The starting design is a 94-residue helical minibinder that rests its second helix against a putative restriction endonuclease domain-containing protein from Chromatiaceae.

Target: MMPANQPSSVCDVDHVDQRVFLRDVGWDDYEALLSARGDDGGVRITYFNGELELMTPSVDHESLKKRLARLLETYAEIRNIELEGYGSWTLKEKAKQLGAEADECYLVGPVRPAPKVPDIAIEVIWTSGGVDKLAVYRGLGVPEVWFWEDGTLRVFVLQNETYLAATRSRALPELDPALIVRCMGEPTQTRAIRALRTALLGGTPAAPDSGR

Starting design: GKKERRKRELERLIREIDQYQAWLRANLNTSELKILLLQFEILKLKMERFIKEEEESDDDDDEEAEEAAEEAFRILLDEIEQIRRMLEIEKRKQ

The two are predicted to dock like this:
């Protein structure tokens, strides 16, 4: 069930992700395409064994990504957890013929020199592409992948080269995923953040300036 | 011969793609146009690779190789036509 904060029409062109799938793409072509795309963060590129996906996220996709990111960042701030965001960091490994760019990604804890992969990669609406993103992230060795889809949050933790669905993040073990889901369901981003702060700070509801 | 004909046609199409990309860069305001720009880029890379491989091959008298090359060439022509049609649709929306 979709949150009430969705625009009135999810089928409008501006409200649907745009995807194009290409086959028989060699590694050199994939790298040339990354170079040609450059710093334009509006197109996400995923590569798996000669299959390439070009995706431009809809305004709804971006809105959900931003809300989820802000909730996590607010949680970390309140709990005094270092959480460094790296956006759609391009992760790739030629030997395995894999590449991906997450909606958002984070390092948790003290910043390590020369990190190879993020601790958490976040994907909004992961199942509509031709490329199996869990397989890509598994091959890249990303410790946790979070999927937001259709009002649910799924956390996958890499163990023994396999992702296992988990009820809690290993990187953020005290974070209750159900709290995030409830906050994502608020009508607006500001209300989502306020609901999170209220839940984490124990209590007296923050009374906004009532305009009285 | 046939390789030279295919090379001349692909070089013409690459210049045509350059023109389409110039228009796309000047009007790049939607996700559909951004995707088209990159679709043309990968097609141009495929065409450049095809030309290079034909220049480096010594299979001029191999009929099976010629048939495979002509089929690959036709696939490139079909691809640019498909992307060209998508560009026309997007131009009409401007």
């Amino acid at each position: 069930m979709m949150p009430a904060n969705q625009p009135s029409s999810v089928c409008d062109v501006d409200h649907v992700d745009q995807r194009v799938f290409l086959r028989d793409v060699g590694w050199d072509d994939y790298e040339a395409l990354l170079s040609a795309r450059g710093d334009d963060g509006g197109v996400r590129i995923t590569y798996f064994n000669g299959e390439l996906e070009l995706m431009t996220p809809s305004v709804d996709h971006e809105s959900l990504k931003k809300r989820l990111a802000r909730l996590l960042e607010t949680y970390a701030e309140i709990r005094n957890i270092e959480l460094e965001g790296y956006g759609s960091w391009t992760l790739k490994e030629k030997a395995k013929q894999l590449g991906a760019e997450a909606d958002e990604c984070y390092l948790v804890g003290p910043v390590r020199p020369a990190p190879k992969v993020p601790d958490i990669a976040i994907e909004v609406i992961w199942t509509s592409g031709g490329v199996d993103k869990l397989a890509v992230y598994r091959g890249l060795g990303v410790p946790e992948v979070w999927f937001w889809e259709d009002g649910t949050l799924r956390v996958f933790v890499l163990q023994n080269e396999t992702y296992l669905a988990a009820t809690r993040s290993r990187a953020l073990p005290e974070l209750d995923p159900a709290l995030i889901v409830r906050c994502m369901g608020e009508p607006t981003q500001t209300r989502a953040i306020r609901a999170l702060r209220t839940a984490l700070l124990g209590g007296t509801p923050a009374a906004p300036d009532s305009g009285r | 011969g046939k390789k030279e004909r295919r090379k001349r046609e692909l070089e013409r199409l690459i210049r045509e793609i350059d023109q389409y990309q110039a228009w796309l860069r000047a009007n790049l305001n939607t996700s559909e146009l951004k995707i088209l720009l990159l679709q043309f880029e990968i097609l141009k890379l495929k065409m450049e690779r095809f030309i290079k491989e034909e220049e480096e091959s010594d299979d001029d008298d191999d009929e099976e190789a010629e048939e495979a090359a002509e089929e690959a060439f036709r696939i490139l022509l079909d691809e640019i036509e498909q992307i060209r049609r998508m560009l026309e649709i997007e131009k009409r929306k401007q």

The binder's Ser31, Ile35 and Gln39 lie on target strands at Val20 and Thr56. Its Leu38, Glu41 and Ile42 surround target Leu33 on a neighbouring helix, while Leu45 meets target Ala32 and Arg49 forms a salt bridge with target Asp29. All structures and shifts in binding described here are predictions, not measurements.

## Step 1: Positions 34, 35 and 72

Lys34Glu/Ile35Leu/Ala72Arg ranks higher than the start, and all three changes are kept. Where Lys34 only grazed a target loop, Glu34 rests on its Gly41 and Val43 and hydrogen-bonds to its Gly42 backbone. Leu35 trades target Val20 for Val43 and Leu54, keeping Thr56. Arg72 makes no lasting contact, although binder Lys46 and Arg49 now reach target Asp24. This step alone cannot apportion the credit.

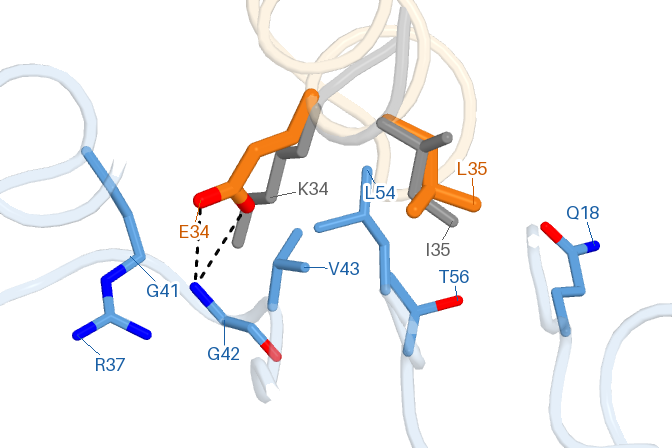
Ile35Leu and Lys34Glu near target Gly42, Val43 and Leu54, with old side chains gray, new ones orange and target residues blue. These views use one predicted model apiece and draw its polar contacts as dashes; the text goes by what most predictions agree on, which may be fewer bonds.

## Step 2: Positions 31 and 32

Ser31Pro/Glu32Tyr scores below the best design so far. Pro31 still touches target Thr56, but Tyr32 meets target Gln18 without the glutamate's hydrogen bond, and binder Leu35 leaves target Val43. Either loss may contribute.

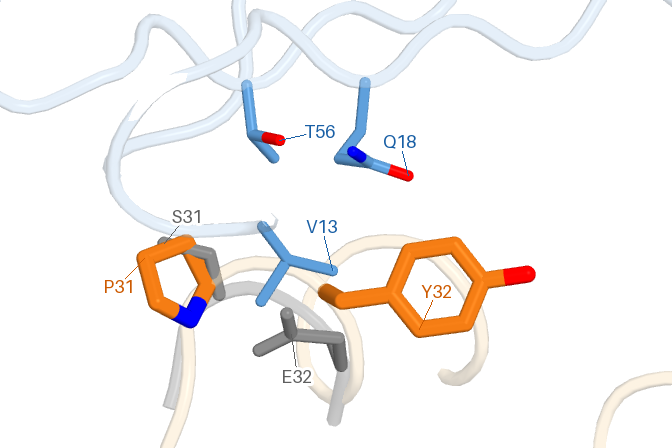
Ser31Pro and Glu32Tyr near target Gln18 and Thr56.

## Step 3: Position 38

Leu38His ranks far lower. The leucine sits among target Leu33, Arg37 and Val43, whereas the variant cannot be placed reliably. A polar ring probably suits this largely nonpolar site poorly.

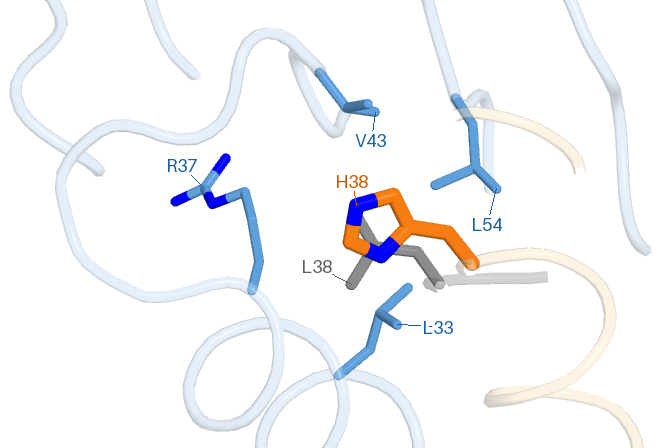
Leu38His among target Leu33, Arg37 and Val43.

## Step 4: Positions 34, 41 and 46

With Glu34Asp/Glu41Leu/Lys46Arg, the design ranks lower. The shorter Asp34 loses the bond to target Gly42, and Leu41 keeps target Leu33 but loses Ala36. Arg46 adds a hydrogen bond to the target Asp24 backbone, and binder Arg72 pairs with that residue's charge, apparently without offsetting the losses.

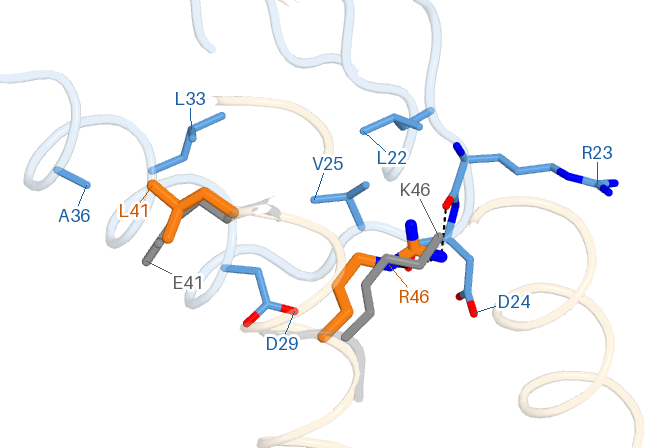
Lys46Arg and Glu41Leu near target Arg23, Asp24 and Leu33.

## Step 5: Positions 41 and 46

Glu41Lys/Lys46Gln scores far below the best design so far. Gln46 bonds to the target backbone at both Arg23 and Asp24, but position 41 loses target Ala36 and binder Leu45 loses target Ala32. Looser packing along the target helix, or the altered charges, could be responsible.

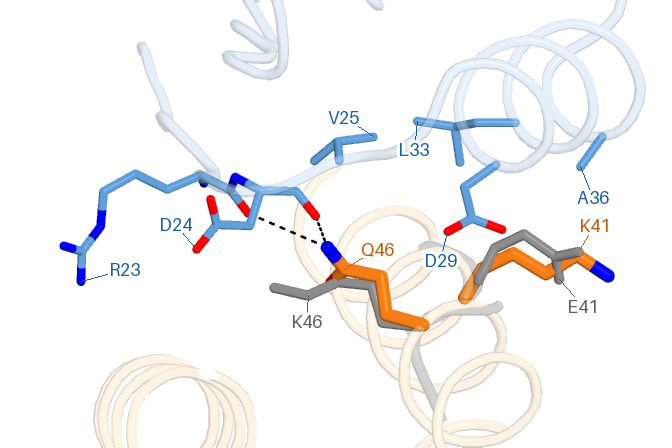
Lys46Gln and Glu41Lys beside target Asp24, Leu33 and Ala36.

## Step 6: Positions 34, 45 and 46

Glu34Asp/Leu45Phe/Lys46Glu ranks much lower, with no dependable model of the complex. An acid replacing Lys46 might repel target Asp24, and phenylalanine might crowd the spot where Leu45 meets target Asp29 and Ala32.

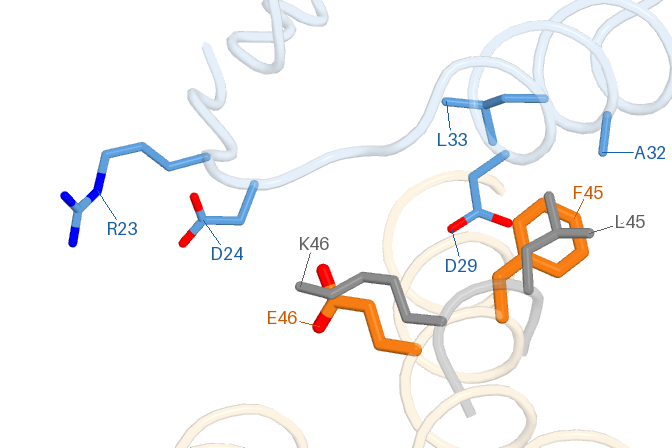
Leu45Phe and Lys46Glu near target Asp24, Asp29 and Ala32.

## Step 7: Position 49

Arg49Tyr scores far below the best design so far, and its placement is uncertain. Arginine supplies a hydrogen bond to the target Asp24 backbone and a salt bridge to target Asp29. Neutral tyrosine cannot replace that charge pair, a likely cause of the drop.

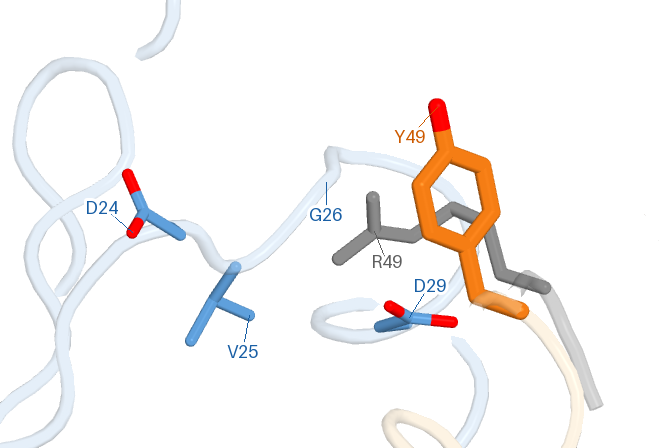
Arg49Tyr beside target Asp24 and Asp29.

## Step 8: Positions 34, 41 and 45

The combination Glu34Lys/Glu41Ala/Leu45Trp ranks far lower and yields no trustworthy contacts. Alanine removes most of a side chain that lay on target Leu33 and Ala36, while tryptophan may be too bulky beside target Ala32.

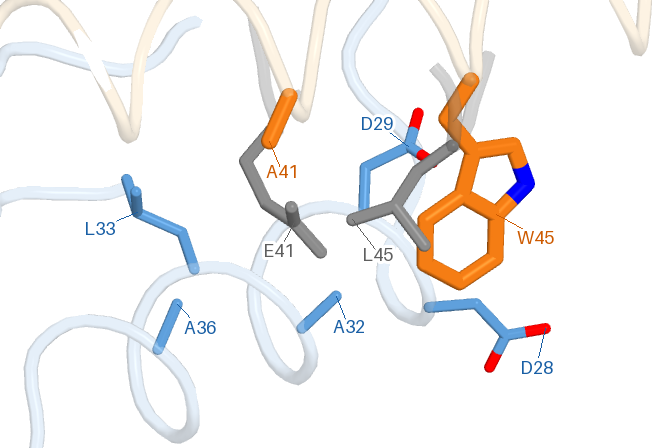
Leu45Trp and Glu41Ala near target Ala32, Leu33 and Ala36.

## Step 9: Positions 41 and 46

Glu41Gln/Lys46Arg ranks lower. Arg46 again adds a backbone bond at target Asp24, while Gln41 gives up target Ala36. Leucine and lysine at 41 lost the same contact, which suggests that glutamate fits better, although position 41 never changes alone.

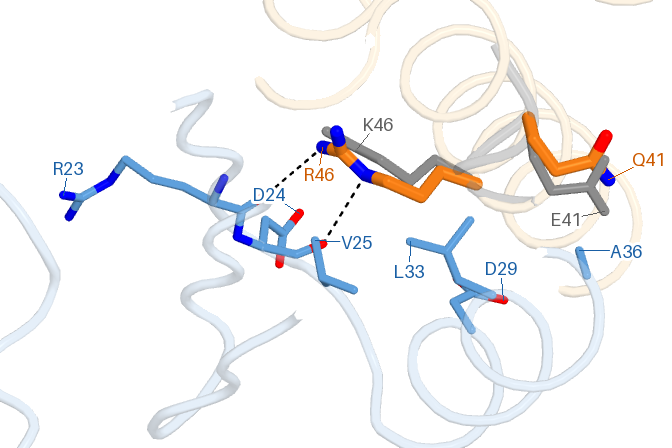
Lys46Arg and Glu41Gln near target Arg23, Asp24 and Ala36.

## Step 10: Positions 41 and 49

Glu41Met/Arg49Tyr scores far below the best design so far, without a reliable docked arrangement. Replacing Arg49, the partner of target Asp29, was very costly by itself, so little can be inferred about the methionine.

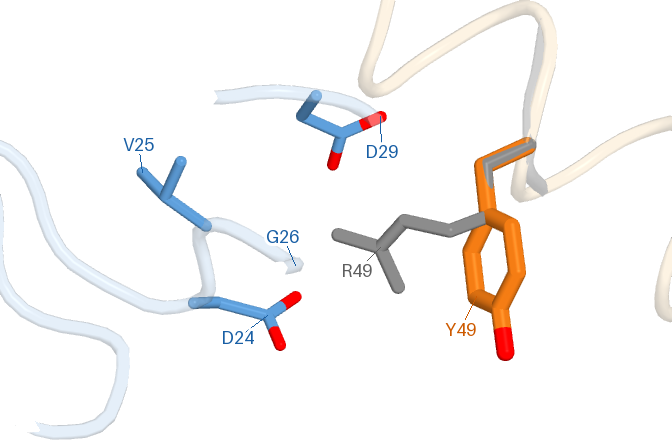
Arg49Tyr near target Asp24 and Asp29, with the variant laid onto the earlier design's pose.

## Step 11: Position 49

With Arg49Phe, the design ranks far lower, and the complex is again poorly defined. Phenylalanine offers target Asp24 and Asp29 neither a charge nor a hydrogen-bond donor, strengthening the inference that arginine's polar contacts matter.

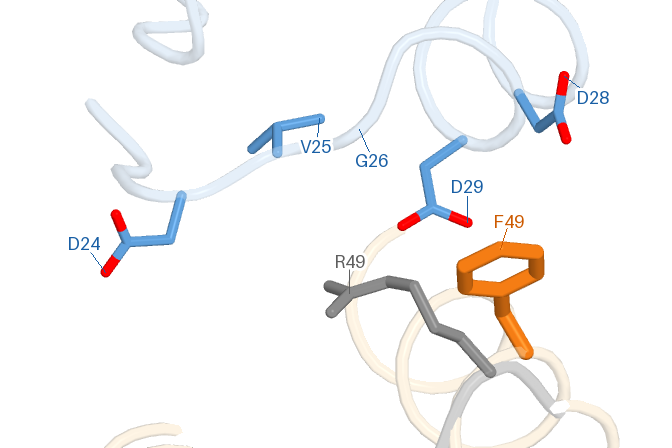
Arg49Phe beside target Asp24, Asp28 and Asp29.

## Step 12: Position 34

Glu34Lys ranks about level with the best design so far, which keeps Glu34. The restored lysine only brushes the target loop and lacks the bond to its Gly42, and binder Leu35 loses target Val43. That bond thus seems dispensable, and the gain in step 1 probably owes more to Leu35, Arg72 or both.

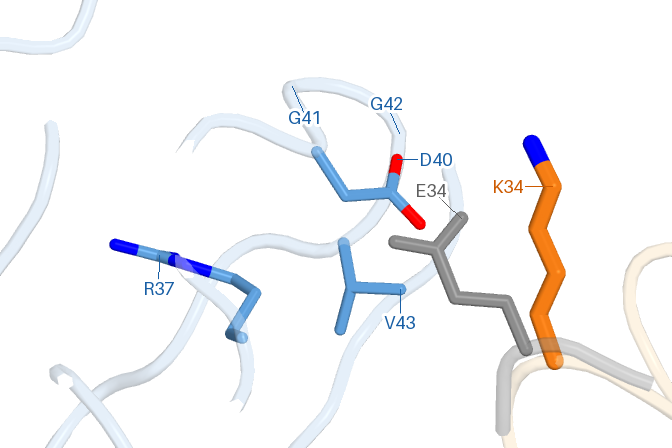
Glu34Lys beside the target loop from Asp40 to Val43.

## Step 13: Position 42

Ile42Ala scores above the best design so far and is carried forward. Isoleucine touched target Leu22, Val25, Asp29, Leu33 and Leu52, whereas alanine touches only Leu33. The contacts do not explain the gain. A smaller residue may ease crowding, and alanine generally favors helix formation.

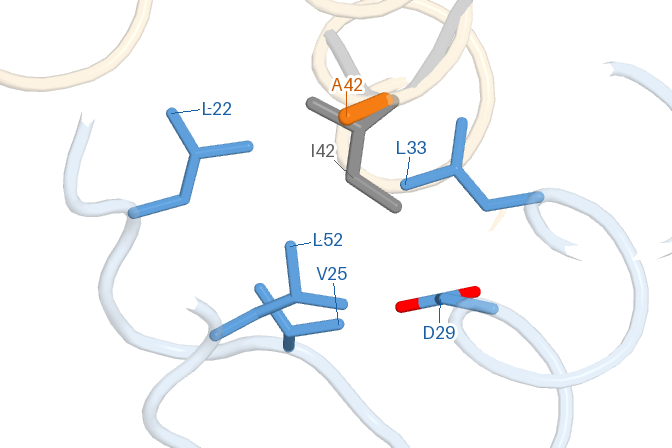
Ile42Ala facing target Leu22, Val25, Leu33 and Leu52.

## Step 14: Positions 32, 34 and 35

Glu32Pro/Glu34Lys/Leu35Val ranks lower than the Ala42 design. Pro32 abandons target Gln18, Lys34 loosens from the target loop, and the shorter Val35 misses target Leu54. Farther along, binder Lys46 loses target Arg23 and Asp24. Since Glu34Lys was about neutral earlier, the other two changes are likelier causes.

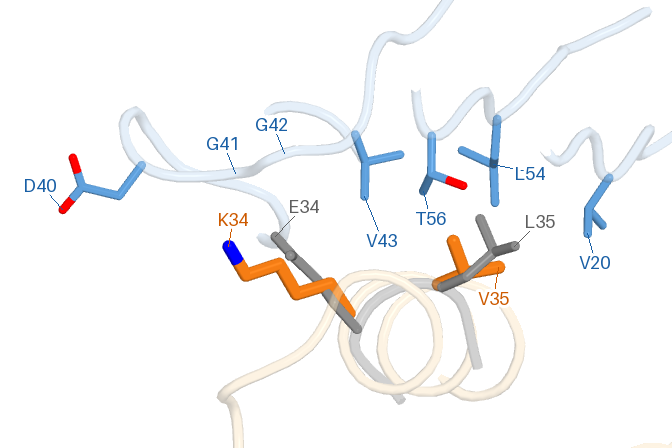
Leu35Val and Glu34Lys near target Val20, Val43 and Leu54.

## Step 15: Positions 83 and 86

Ile83Ala/Met86Gln ranks higher, and both changes are kept. Neither position, on the binder's third helix, holds the target before or after. Elsewhere, binder Arg72 gains a salt bridge to target Asp24, Ile75 meets target Arg23, and Lys46 meets target Val25. The benefit appears indirect, perhaps through a shift in how the third helix sits.

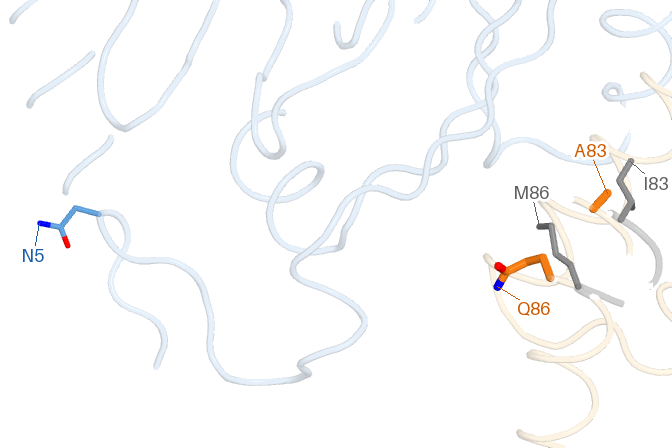
Met86Gln and Ile83Ala, drawn with target Asn5.

## Step 16: Positions 35 and 45

Leu35Val/Leu45Arg scores below the best design so far. Val35 loses target Gln18 and Thr56. Arg45 gains a salt bridge to target Asp29 but leaves target Leu33, and the bridge from binder Arg72 to target Asp24 disappears. The new charge pair seems not to repay these losses.

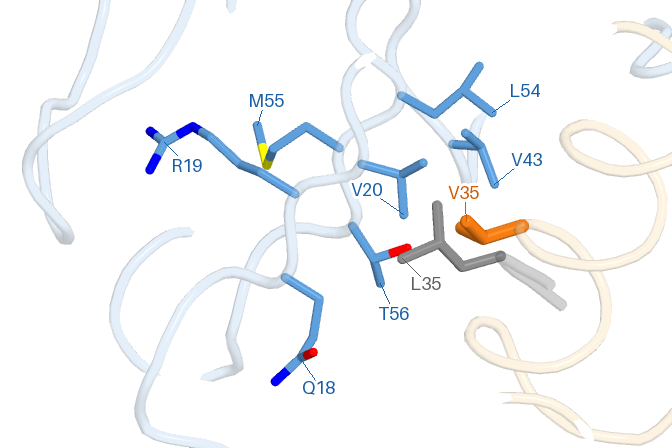
Leu35Val among target Gln18, Val20, Leu54 and Thr56.

## Step 17: Position 34

Glu34Ile ranks lower. By now Glu34 only skims the target loop from Asp40 to Val43, and isoleucine skims Val43 alone. Such faint contacts explain little, though a branched nonpolar residue may suit this helix position poorly.

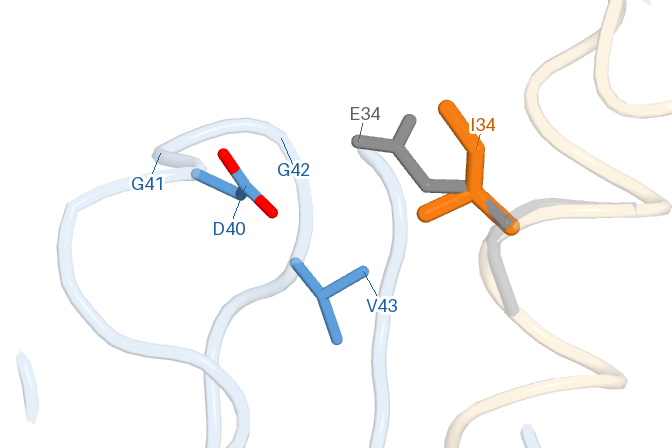
Glu34Ile beside target Asp40, Gly41, Gly42 and Val43.

## The resulting design

The best design overall carries Lys34Glu/Ile35Leu/Ile42Ala/Ala72Arg/Ile83Ala/Met86Gln. It ranks far higher than the start, and its interface is predicted with confidence.

Final design: GKKERRKRELERLIREIDQYQAWLRANLNTSELELLLLQFEALKLKMERFIKEEEESDDDDDEEAEEAAEERFRILLDEIEQARRQLEIEKRKQ

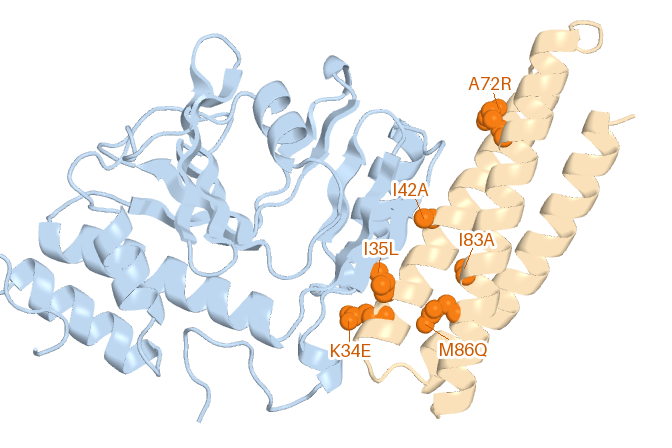
The final complex, with the target pale blue, the binder pale orange and side chains that differ from the start as orange spheres.

Against this target, the predictions favor a helix with a nonpolar centre of modest bulk. Binder Leu35 covers target Val20, Val43 and Leu54, Leu38 lies between target Leu33 and Val43, and Leu45 rests on the target helix. Alanine is preferred to isoleucine at 42, and glutamate appears preferable at 41. Beside this patch, the predictions favor basic binder residues: Lys46 for the target Arg23 backbone, Arg72 for target Asp24 and, most clearly, Arg49 for target Asp24 and Asp29. The binder's third helix adds Ile75 and Glu79 near target Arg23, and benefits from Ala83 and Gln86 together. Position 34 accepts glutamate or lysine.

The clearest things to avoid are histidine at 38, aromatic rings at 49 and isoleucine at 34. Evidence from combined changes also argues, less firmly, against proline at 31 or 32, valine at 35, larger residues at 45 and an acid at 46.